Designing an antibody Fv against a DUF2795 domain protein

The surface covered by this binder lay on a DUF2795 domain-containing protein from Burkholderiaceae. It comprised a loop near the N-terminus, the following helix and the loop just beyond it, and part of a helix further along the chain. Acidic side chains lay among hydrophobic and small polar ones.

The target sequence was: MTASDIPGESIDLQIADLLSEVKFPTNKDALVDAAREAGASNEVLAMLDSMPEQDYVDIESVTRLIGGNYGPGLGI

The starting Fv was: VH: QVQLQESGPGLVAPSQSLSITCTVSGFKLTRYDINWVRQPPGKGLEWLGMILKDGDTSYNSALKSRLSISKDNSKSQVFLKMNSLHTDDTARYYCARELLKLLTYWGQGTTLTVSS VL: DIVLTQSPASLSASVGETVTITCRASGNIGESLAWYQQKQGKSPQLLVYSVYKFLDGVPSRFSGSGSGTQYSLKINSLQPEDFGSYYCQHYENNRFTFGGGTKLEIK

Predicted structure:
Amino acid sequence: MTASDIPGESIDLQIADLLSEVKFPTNKDALVDAAREAGASNEVLAMLDSMPEQDYVDIESVTRLIGGNYGPGLGI
Amino acid sequence: QVQLQESGPGLVAPSQSLSITCTVSGFKLTRYDINWVRQPPGKGLEWLGMILKDGDTSYNSALKSRLSISKDNSKSQVFLKMNSLHTDDTARYYCARELLKLLTYWGQGTTLTVSS
Amino acid sequence: DIVLTQSPASLSASVGETVTITCRASGNIGESLAWYQQKQGKSPQLLVYSVYKFLDGVPSRFSGSGSGTQYSLKINSLQPEDFGSYYCQHYENNRFTFGGGTKLEIK
Repeated sequence: MTASDIPGESIDLQIADLLSEVKFPTNKDALVDAAREAGASNEVLAMLDSMPEQDYVDIESVTRLIGGNYGPGLGI
Repeated sequence: QVQLQESGPGLVAPSQSLSITCTVSGFKLTRYDINWVRQPPGKGLEWLGMILKDGDTSYNSALKSRLSISKDNSKSQVFLKMNSLHTDDTARYYCARELLKLLTYWGQGTTLTVSS
Repeated sequence: DIVLTQSPASLSASVGETVTITCRASGNIGESLAWYQQKQGKSPQLLVYSVYKFLDGVPSRFSGSGSGTQYSLKINSLQPEDFGSYYCQHYENNRFTFGGGTKLEIK
């Protein structure tokens, strides 16, 4: 995990930072590849890989699915 | 690792121009938006403007006529210029890196005093 | 443009007390509201975002709440390291807006 650059960072901020080089729009496979290249943990990679197969138009479309206190699709 | 450091003239006379440089390290300016914020002595934070990773700019509407933000990606430097200085422009000036519309890394700030 | 009004501007409290500071927006801002802490002589630091989401390492005694135009940051059982200034922030249309700040001082 490369989140040490922003101490105390939540999961959605960590994902946004890992994906800072990604040009949008993009797809899930590209997001997983970019996160892996940036050094994402297996837990983060699993979260990204569990996202729907669709086009993602911006970073917020990704972090909304993952962010905060819930995993993909749980909505807590 | 991620660092931002502001440098400027310290003291400037009224009606002159300010130029402050933000030097960054640990990331590329082509990947992150940079914002400028100032804080007068004993007062609150005032956002001045930003330069996006692609080079577009946005400014505080009240100050827009006097502000210019630019950068040199190859030198890892962002520049804040302000014309027609008043004593009210006396403040500590910060640059900050943006992520998800939040200012997550800040420089230490540099103080500008506008005085005759 | 959205205006953020913080209250109180200044607050004195003792270690162990519970305090609440507020931020009022001039229009509906939804969850686009963050809080920064600035200790004396230091740069501001992000503390809370999206109203109630915390950076890792922020003590659980902090809680954020609010919706629409009315938002609060509550600090339970104040510790010496909590004294300083607090700012709310909104982002819209490539522009940042800060509240006027609340200075929290030791009594």

All structures and binding outcomes here were computed predictions, and none came from an experiment. Binder residues carry HC or LC for the heavy or light chain, and unprefixed residues belong to the target. Numbering runs sequentially along each chain and follows no antibody scheme. Each candidate was made from the incumbent, the best design up to that point.

The first candidate was HC R97D + LC L55V. HC Arg97 had formed a salt bridge with Asp17, and LC Leu55 had rested against Gly8 and Leu13. By the model, this candidate was far less likely to bind than the starting design. No reliable pose emerged, although an aspartate facing Asp17 would plausibly have turned attraction into repulsion.

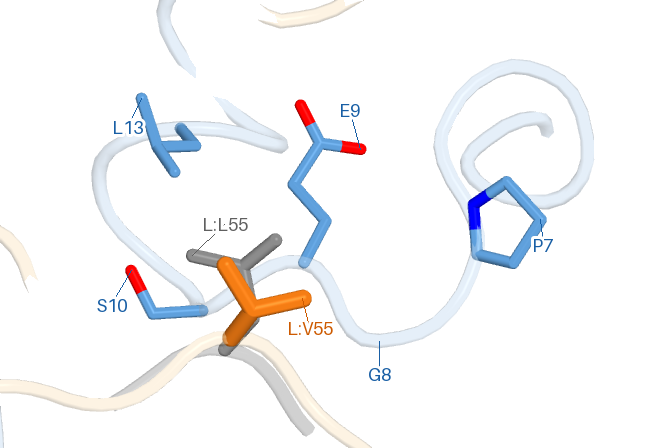
LC L55V is shown near Gly8 and Leu13, with the old side chain gray, the new one orange and target residues blue. Here and below, any dashes link polar atoms that lie close in one sampled model; the description keeps to bonds found in a majority of the models.

HC L99D + LC Y49R replaced a leucine lying against Leu13, Ala16 and Asp17, and a framework tyrosine that hydrogen-bonded to Ser10 and Asp12 and touched Leu13. Predicted binding became far less likely. The binder could not be placed with confidence, but another negative charge near Asp17 was a reasonable suspect.

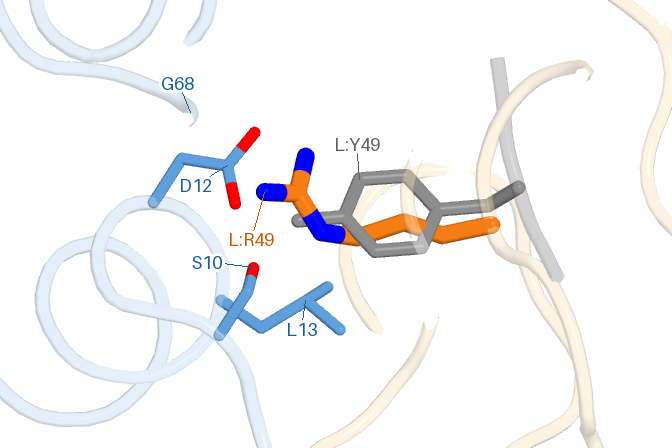
LC Y49R is shown with Ser10, Asp12 and Leu13.

In HC L100F + LC Y49F, the same tyrosine lost its hydroxyl, and a ring replaced the leucine that contacted Leu13, Ala16, Ile59, Glu60 and Thr63. The model rated this pair much less likely to bind and gave no dependable pose. Phenylalanine may have fitted poorly where the leucine had spanned both helices.

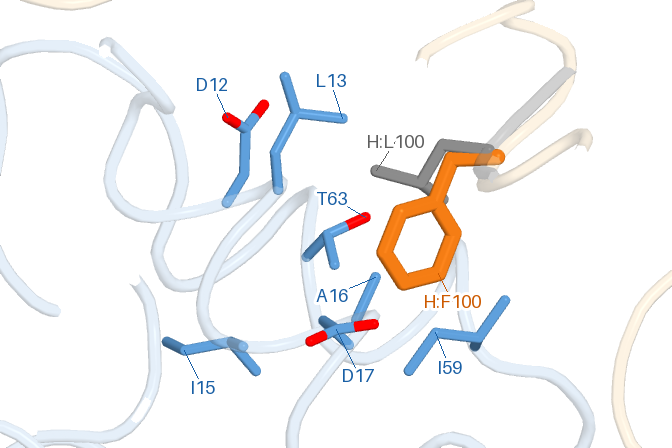
HC L100F appears among Leu13, Ala16, Ile59 and Thr63.

Next came HC Y32R + LC L55A. HC Tyr32 had hydrogen-bonded to Asp17 and leaned on Ser20, while LC Leu55 had covered Gly8 and Leu13. Binding was less likely by the model. With the geometry unresolved, the loss of the tyrosine's hydrogen bond and of the leucine's bulk both remained possible causes.

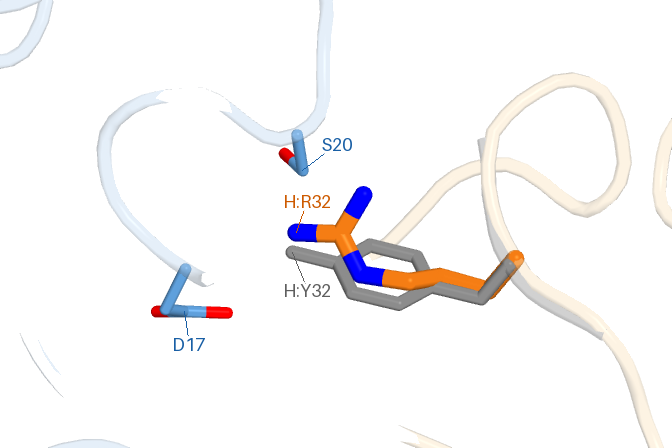
HC Y32R is drawn beside Asp17 and Ser20.

HC R31K + HC Y32E altered neighbours in the first heavy-chain loop: the arginine that touched and salt-bridged Glu21, and the tyrosine at Asp17 and Ser20. The model judged this candidate less likely to bind than the incumbent. Its placement was uncertain, though the new glutamate may have been unwelcome near Asp17 and Glu21.

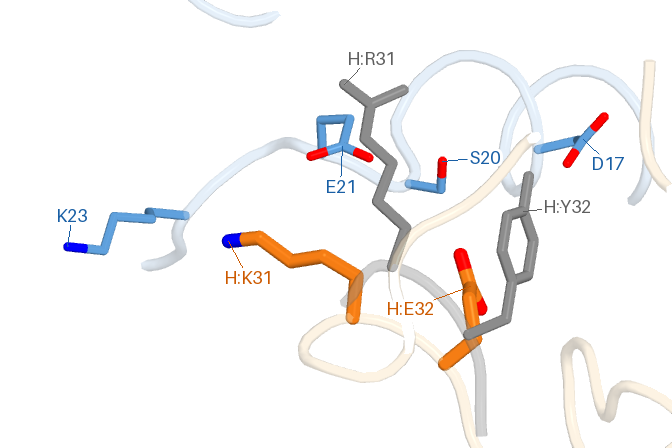
HC R31K + HC Y32E is shown with Asp17, Ser20 and Glu21.

HC L99G + HC Y105F removed the side chain lying on Leu13, Ala16 and Asp17 and trimmed a tyrosine that only grazed Pro7. The modelled likelihood of binding fell steeply, and no trustworthy pose remained. Glycine probably left a gap against the helix and made the third heavy-chain loop more flexible.

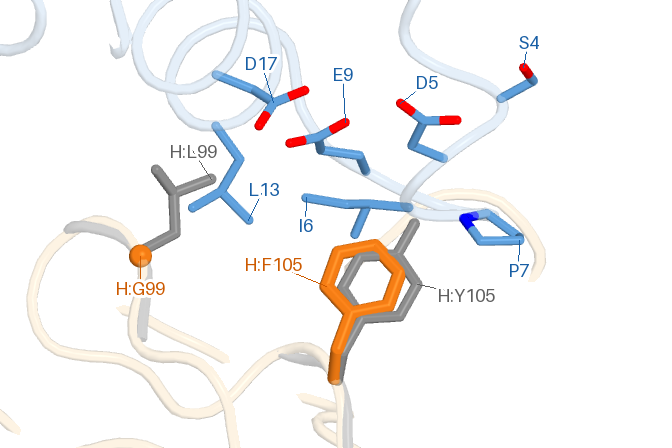
HC L99G + HC Y105F appears with Pro7, Leu13 and Asp17.

HC R31K + LC D56T changed the arginine paired with Glu21 and an aspartate that sat against Gly8, sharing a backbone-to-backbone hydrogen bond with it. This candidate came out less likely to bind in the model, so the starting design remained the incumbent. There were no reliable contacts to explain the result.

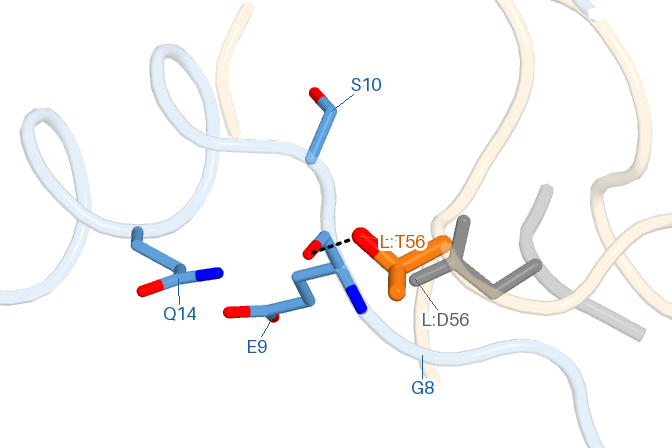
LC D56T is drawn near Gly8, Glu9 and Ser10.

HC R31N + LC L55F put a neutral amide in place of the arginine at Glu21 and enlarged the leucine on Gly8 and Leu13. The model found it more likely to bind, and it became the incumbent. HC Asn31 lay against Ser20 and Glu21, LC Phe55 touched Leu13, and HC Lys28 gained a salt bridge with Glu21. The shorter asparagine may have let that lysine take over the charge pairing, although neither swap was tested alone.

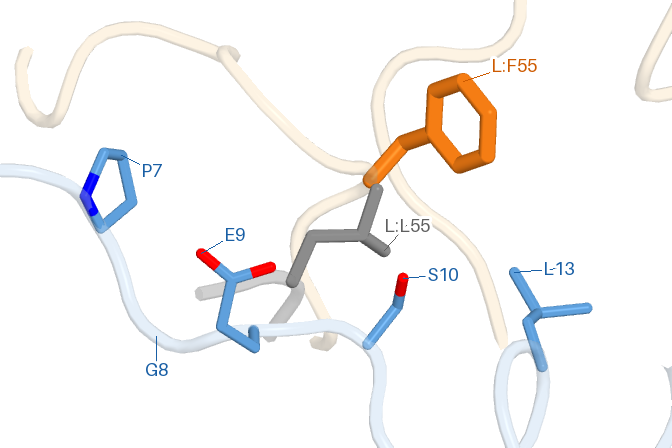
LC L55F is shown with Pro7, Gly8 and Leu13.

HC L99N + LC F55L exchanged the leucine on Leu13, Ala16 and Asp17 for a polar residue of similar size, and returned the phenylalanine on Leu13 to leucine. Binding became more likely by the model, and both swaps were carried forward. HC Asn99 still touched Leu13 and now hydrogen-bonded to its backbone and to Asp17. LC Leu55 only brushed Gly8 and Leu13, and HC Tyr32 lost a hydrogen bond to Ser20. The amide's new bonds plausibly outweighed those losses.

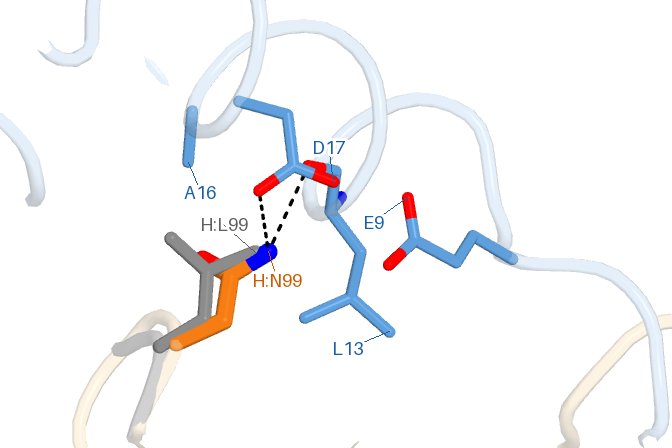
HC L99N appears beside Leu13, Ala16 and Asp17.

HC N31R + LC L55A restored arginine where asparagine had met Ser20 and Glu21, and shortened the leucine lightly touching Gly8 and Leu13. Against the incumbent, it was predicted to be far less likely to bind. Without a settled pose, the cost could not be assigned to either swap.

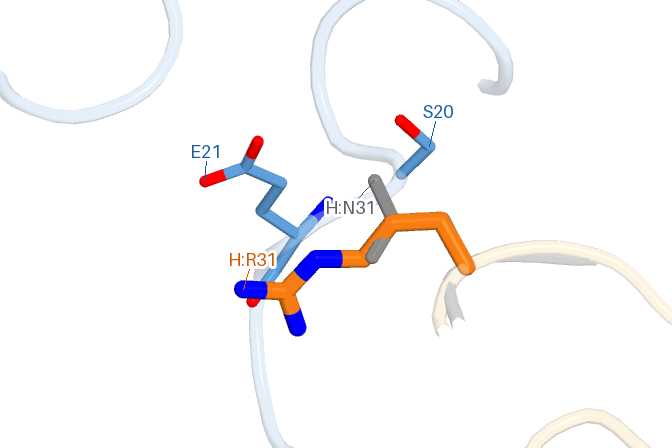
HC N31R is drawn with Ser20 and Glu21.

LC Y49S + LC D56N replaced the tyrosine on Ser10, Asp12 and Leu13 and neutralised the aspartate at Gly8. This candidate was more likely to bind, by the model, and took over as incumbent. The binder shifted, and LC Ser49 made no lasting target contact. LC Asn56 kept the Gly8 contacts and added a hydrogen bond to the backbone of Glu9. An amide can donate a hydrogen bond where a carboxylate cannot, and shedding negative charge may also have suited this acidic surface. The serine's contribution was unclear.

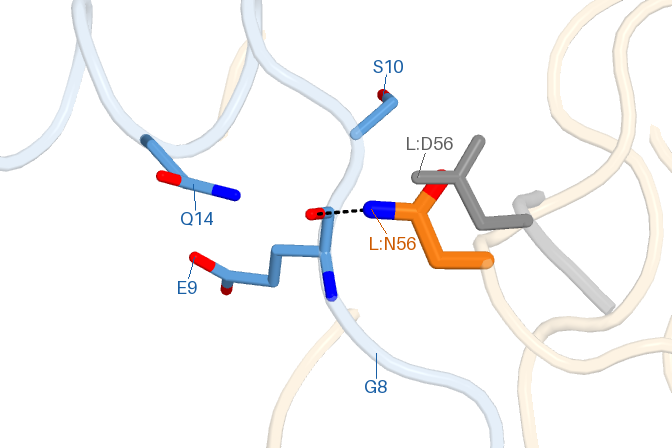
LC D56N is shown next to Gly8, Glu9 and Ser10.

HC R97T + HC N99H changed two partners of Asp17, the salt-bridging arginine and the asparagine that also bonded to the Leu13 backbone. The predicted chance of binding dropped sharply. No convincing pose was found, but disruption of the polar contacts around Asp17 offered a likely reason.

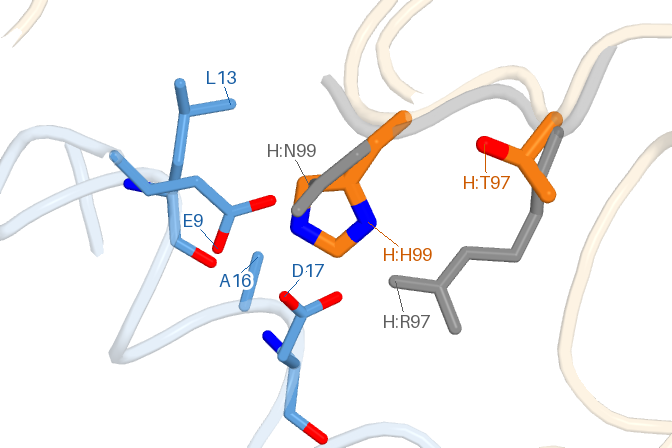
HC R97T + HC N99H appears with Leu13, Ala16 and Asp17.

HC Y32F + HC N99L put nonpolar side chains in place of two that hydrogen-bonded to Asp17. The model considered binding much less likely. In a shifted pose, HC Phe32 kept its contact with Ser20, HC Leu99 lay on Leu13, Ala16 and Asp17, and HC Leu102 reached Leu13. Both swapped positions lost their hydrogen bonds, however, and HC Lys101 lost its salt bridge with Glu60. Added hydrophobic contact apparently could not replace those polar interactions.

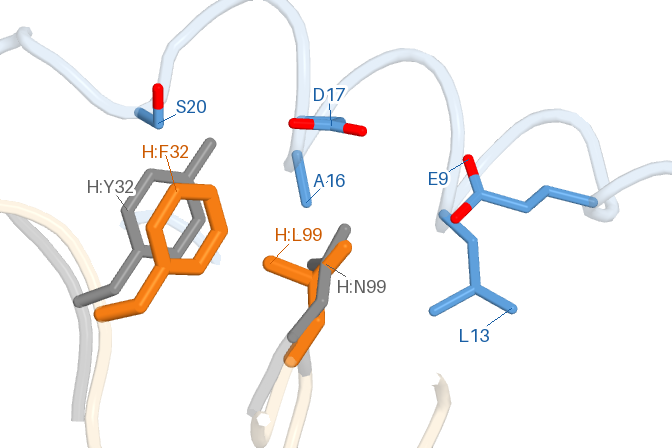
HC Y32F + HC N99L is drawn with Leu13, Asp17 and Ser20.

HC N31R + LC N56D returned two asparagines to their starting identities, one at Ser20 and Glu21, the other at Gly8 and Glu9. This combination was far less likely to bind, according to the model. HC Arg31 regained its salt bridge with Glu21 while HC Lys28 lost its own, and LC Asp56 held Gly8 but no longer bonded to Glu9. The arginine thus seemed merely to displace another charge partner, while the aspartate gave up a hydrogen bond.

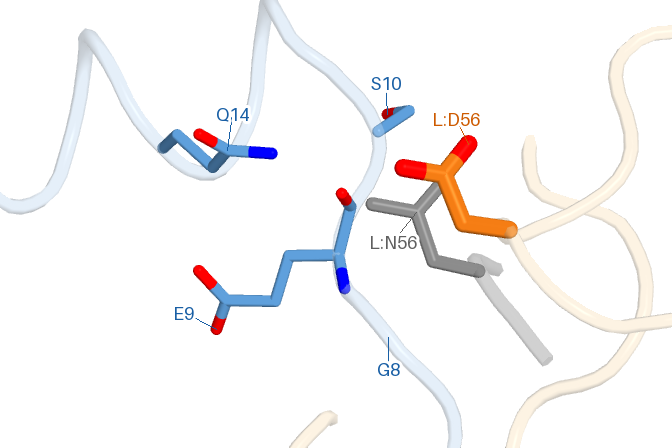
LC N56D appears near Gly8, Glu9 and Ser10.

HC Y32D + LC E31T swapped the tyrosine at Asp17 and Ser20, along with a glutamate that had no consistent target contact. The model put its likelihood of binding far below the incumbent's. The pose was undetermined, but trading a hydrogen-bond donor for a negative charge beside Asp17 was the likelier cause.

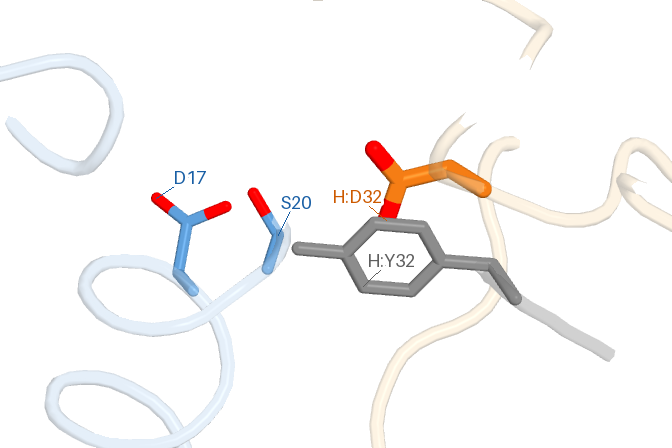
HC Y32D is shown with Asp17 and Ser20.

HC L100I + HC L102Y changed one leucine nestled against Asp12, Leu13, Ala16, Ile59 and Thr63, and another that skimmed Leu13. Binding was far less likely in the model, and the incumbent stood. The pose moved: HC Ile100 lost Asp12 and Ile59 while meeting Glu60, HC Tyr102 still hardly reached Leu13, and HC Thr104 left Leu13. New contacts with Glu9, a hydrogen bond from HC Asn99 and packing by LC Leu55, evidently did not compensate. Isoleucine branches closer to the backbone and may have fitted less well, though the tyrosine could also have contributed.

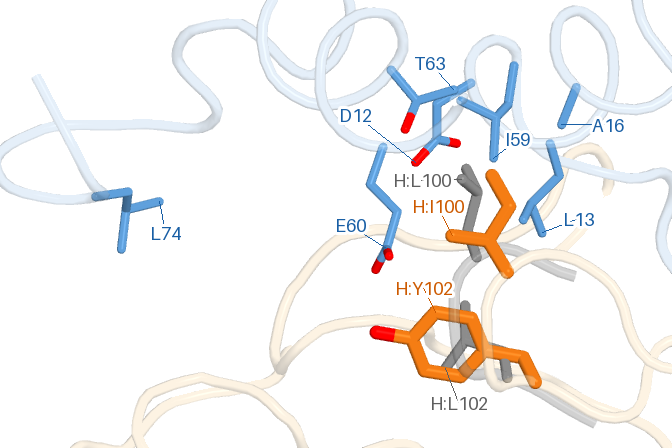
HC L100I + HC L102Y is drawn with Leu13, Ala16, Ile59, Glu60 and Thr63.

The best design overall was the eleventh candidate, which differed from the start by HC R31N + HC L99N + LC Y49S + LC D56N. By the model it was far more likely to bind than the starting Fv, although confidence in its predicted interface was only moderate.

Its sequence was: VH: QVQLQESGPGLVAPSQSLSITCTVSGFKLTNYDINWVRQPPGKGLEWLGMILKDGDTSYNSALKSRLSISKDNSKSQVFLKMNSLHTDDTARYYCARENLKLLTYWGQGTTLTVSS VL: DIVLTQSPASLSASVGETVTITCRASGNIGESLAWYQQKQGKSPQLLVSSVYKFLNGVPSRFSGSGSGTQYSLKINSLQPEDFGSYYCQHYENNRFTFGGGTKLEIK

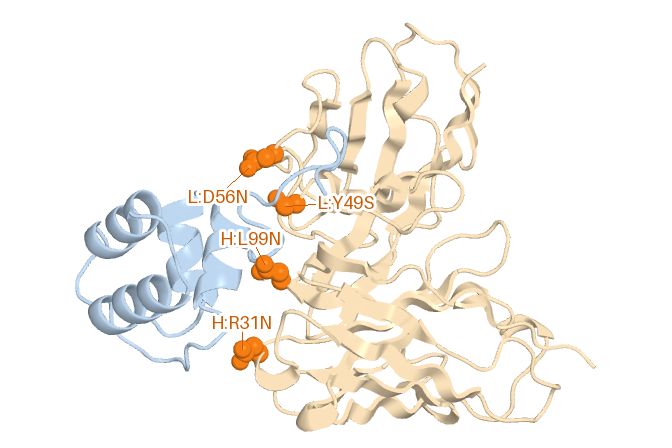
The whole final complex is shown with the target pale blue, the binder pale orange and side chains that differ from the start as orange spheres.

Because swaps always came in pairs, the preferences at single positions remained inferences. The predictions favored a small hydrophobic centre, with HC Leu100 on Leu13, Ala16 and Ile59, supported by HC Thr104 and LC Leu55 on Leu13. Around Asp17 they favored a positive charge and hydrogen-bond donors, supplied by HC Arg97, HC Tyr32 and HC Asn99. At the edges, HC Lys28 and HC Lys101 paired with Glu21 and Glu60, while neutral asparagines suited HC 31 and LC 56. The tyrosine at LC 49 appeared dispensable, at least alongside LC Asn56.

The predictions disfavored candidates that put acids near Asp17, removed its polar partners, reshaped HC Leu100, shrank LC Leu55 or restored arginine at HC 31. On this acidic target, the model preferred a well-fitted leucine ringed by neutral hydrogen-bond donors and a few well-placed positive charges.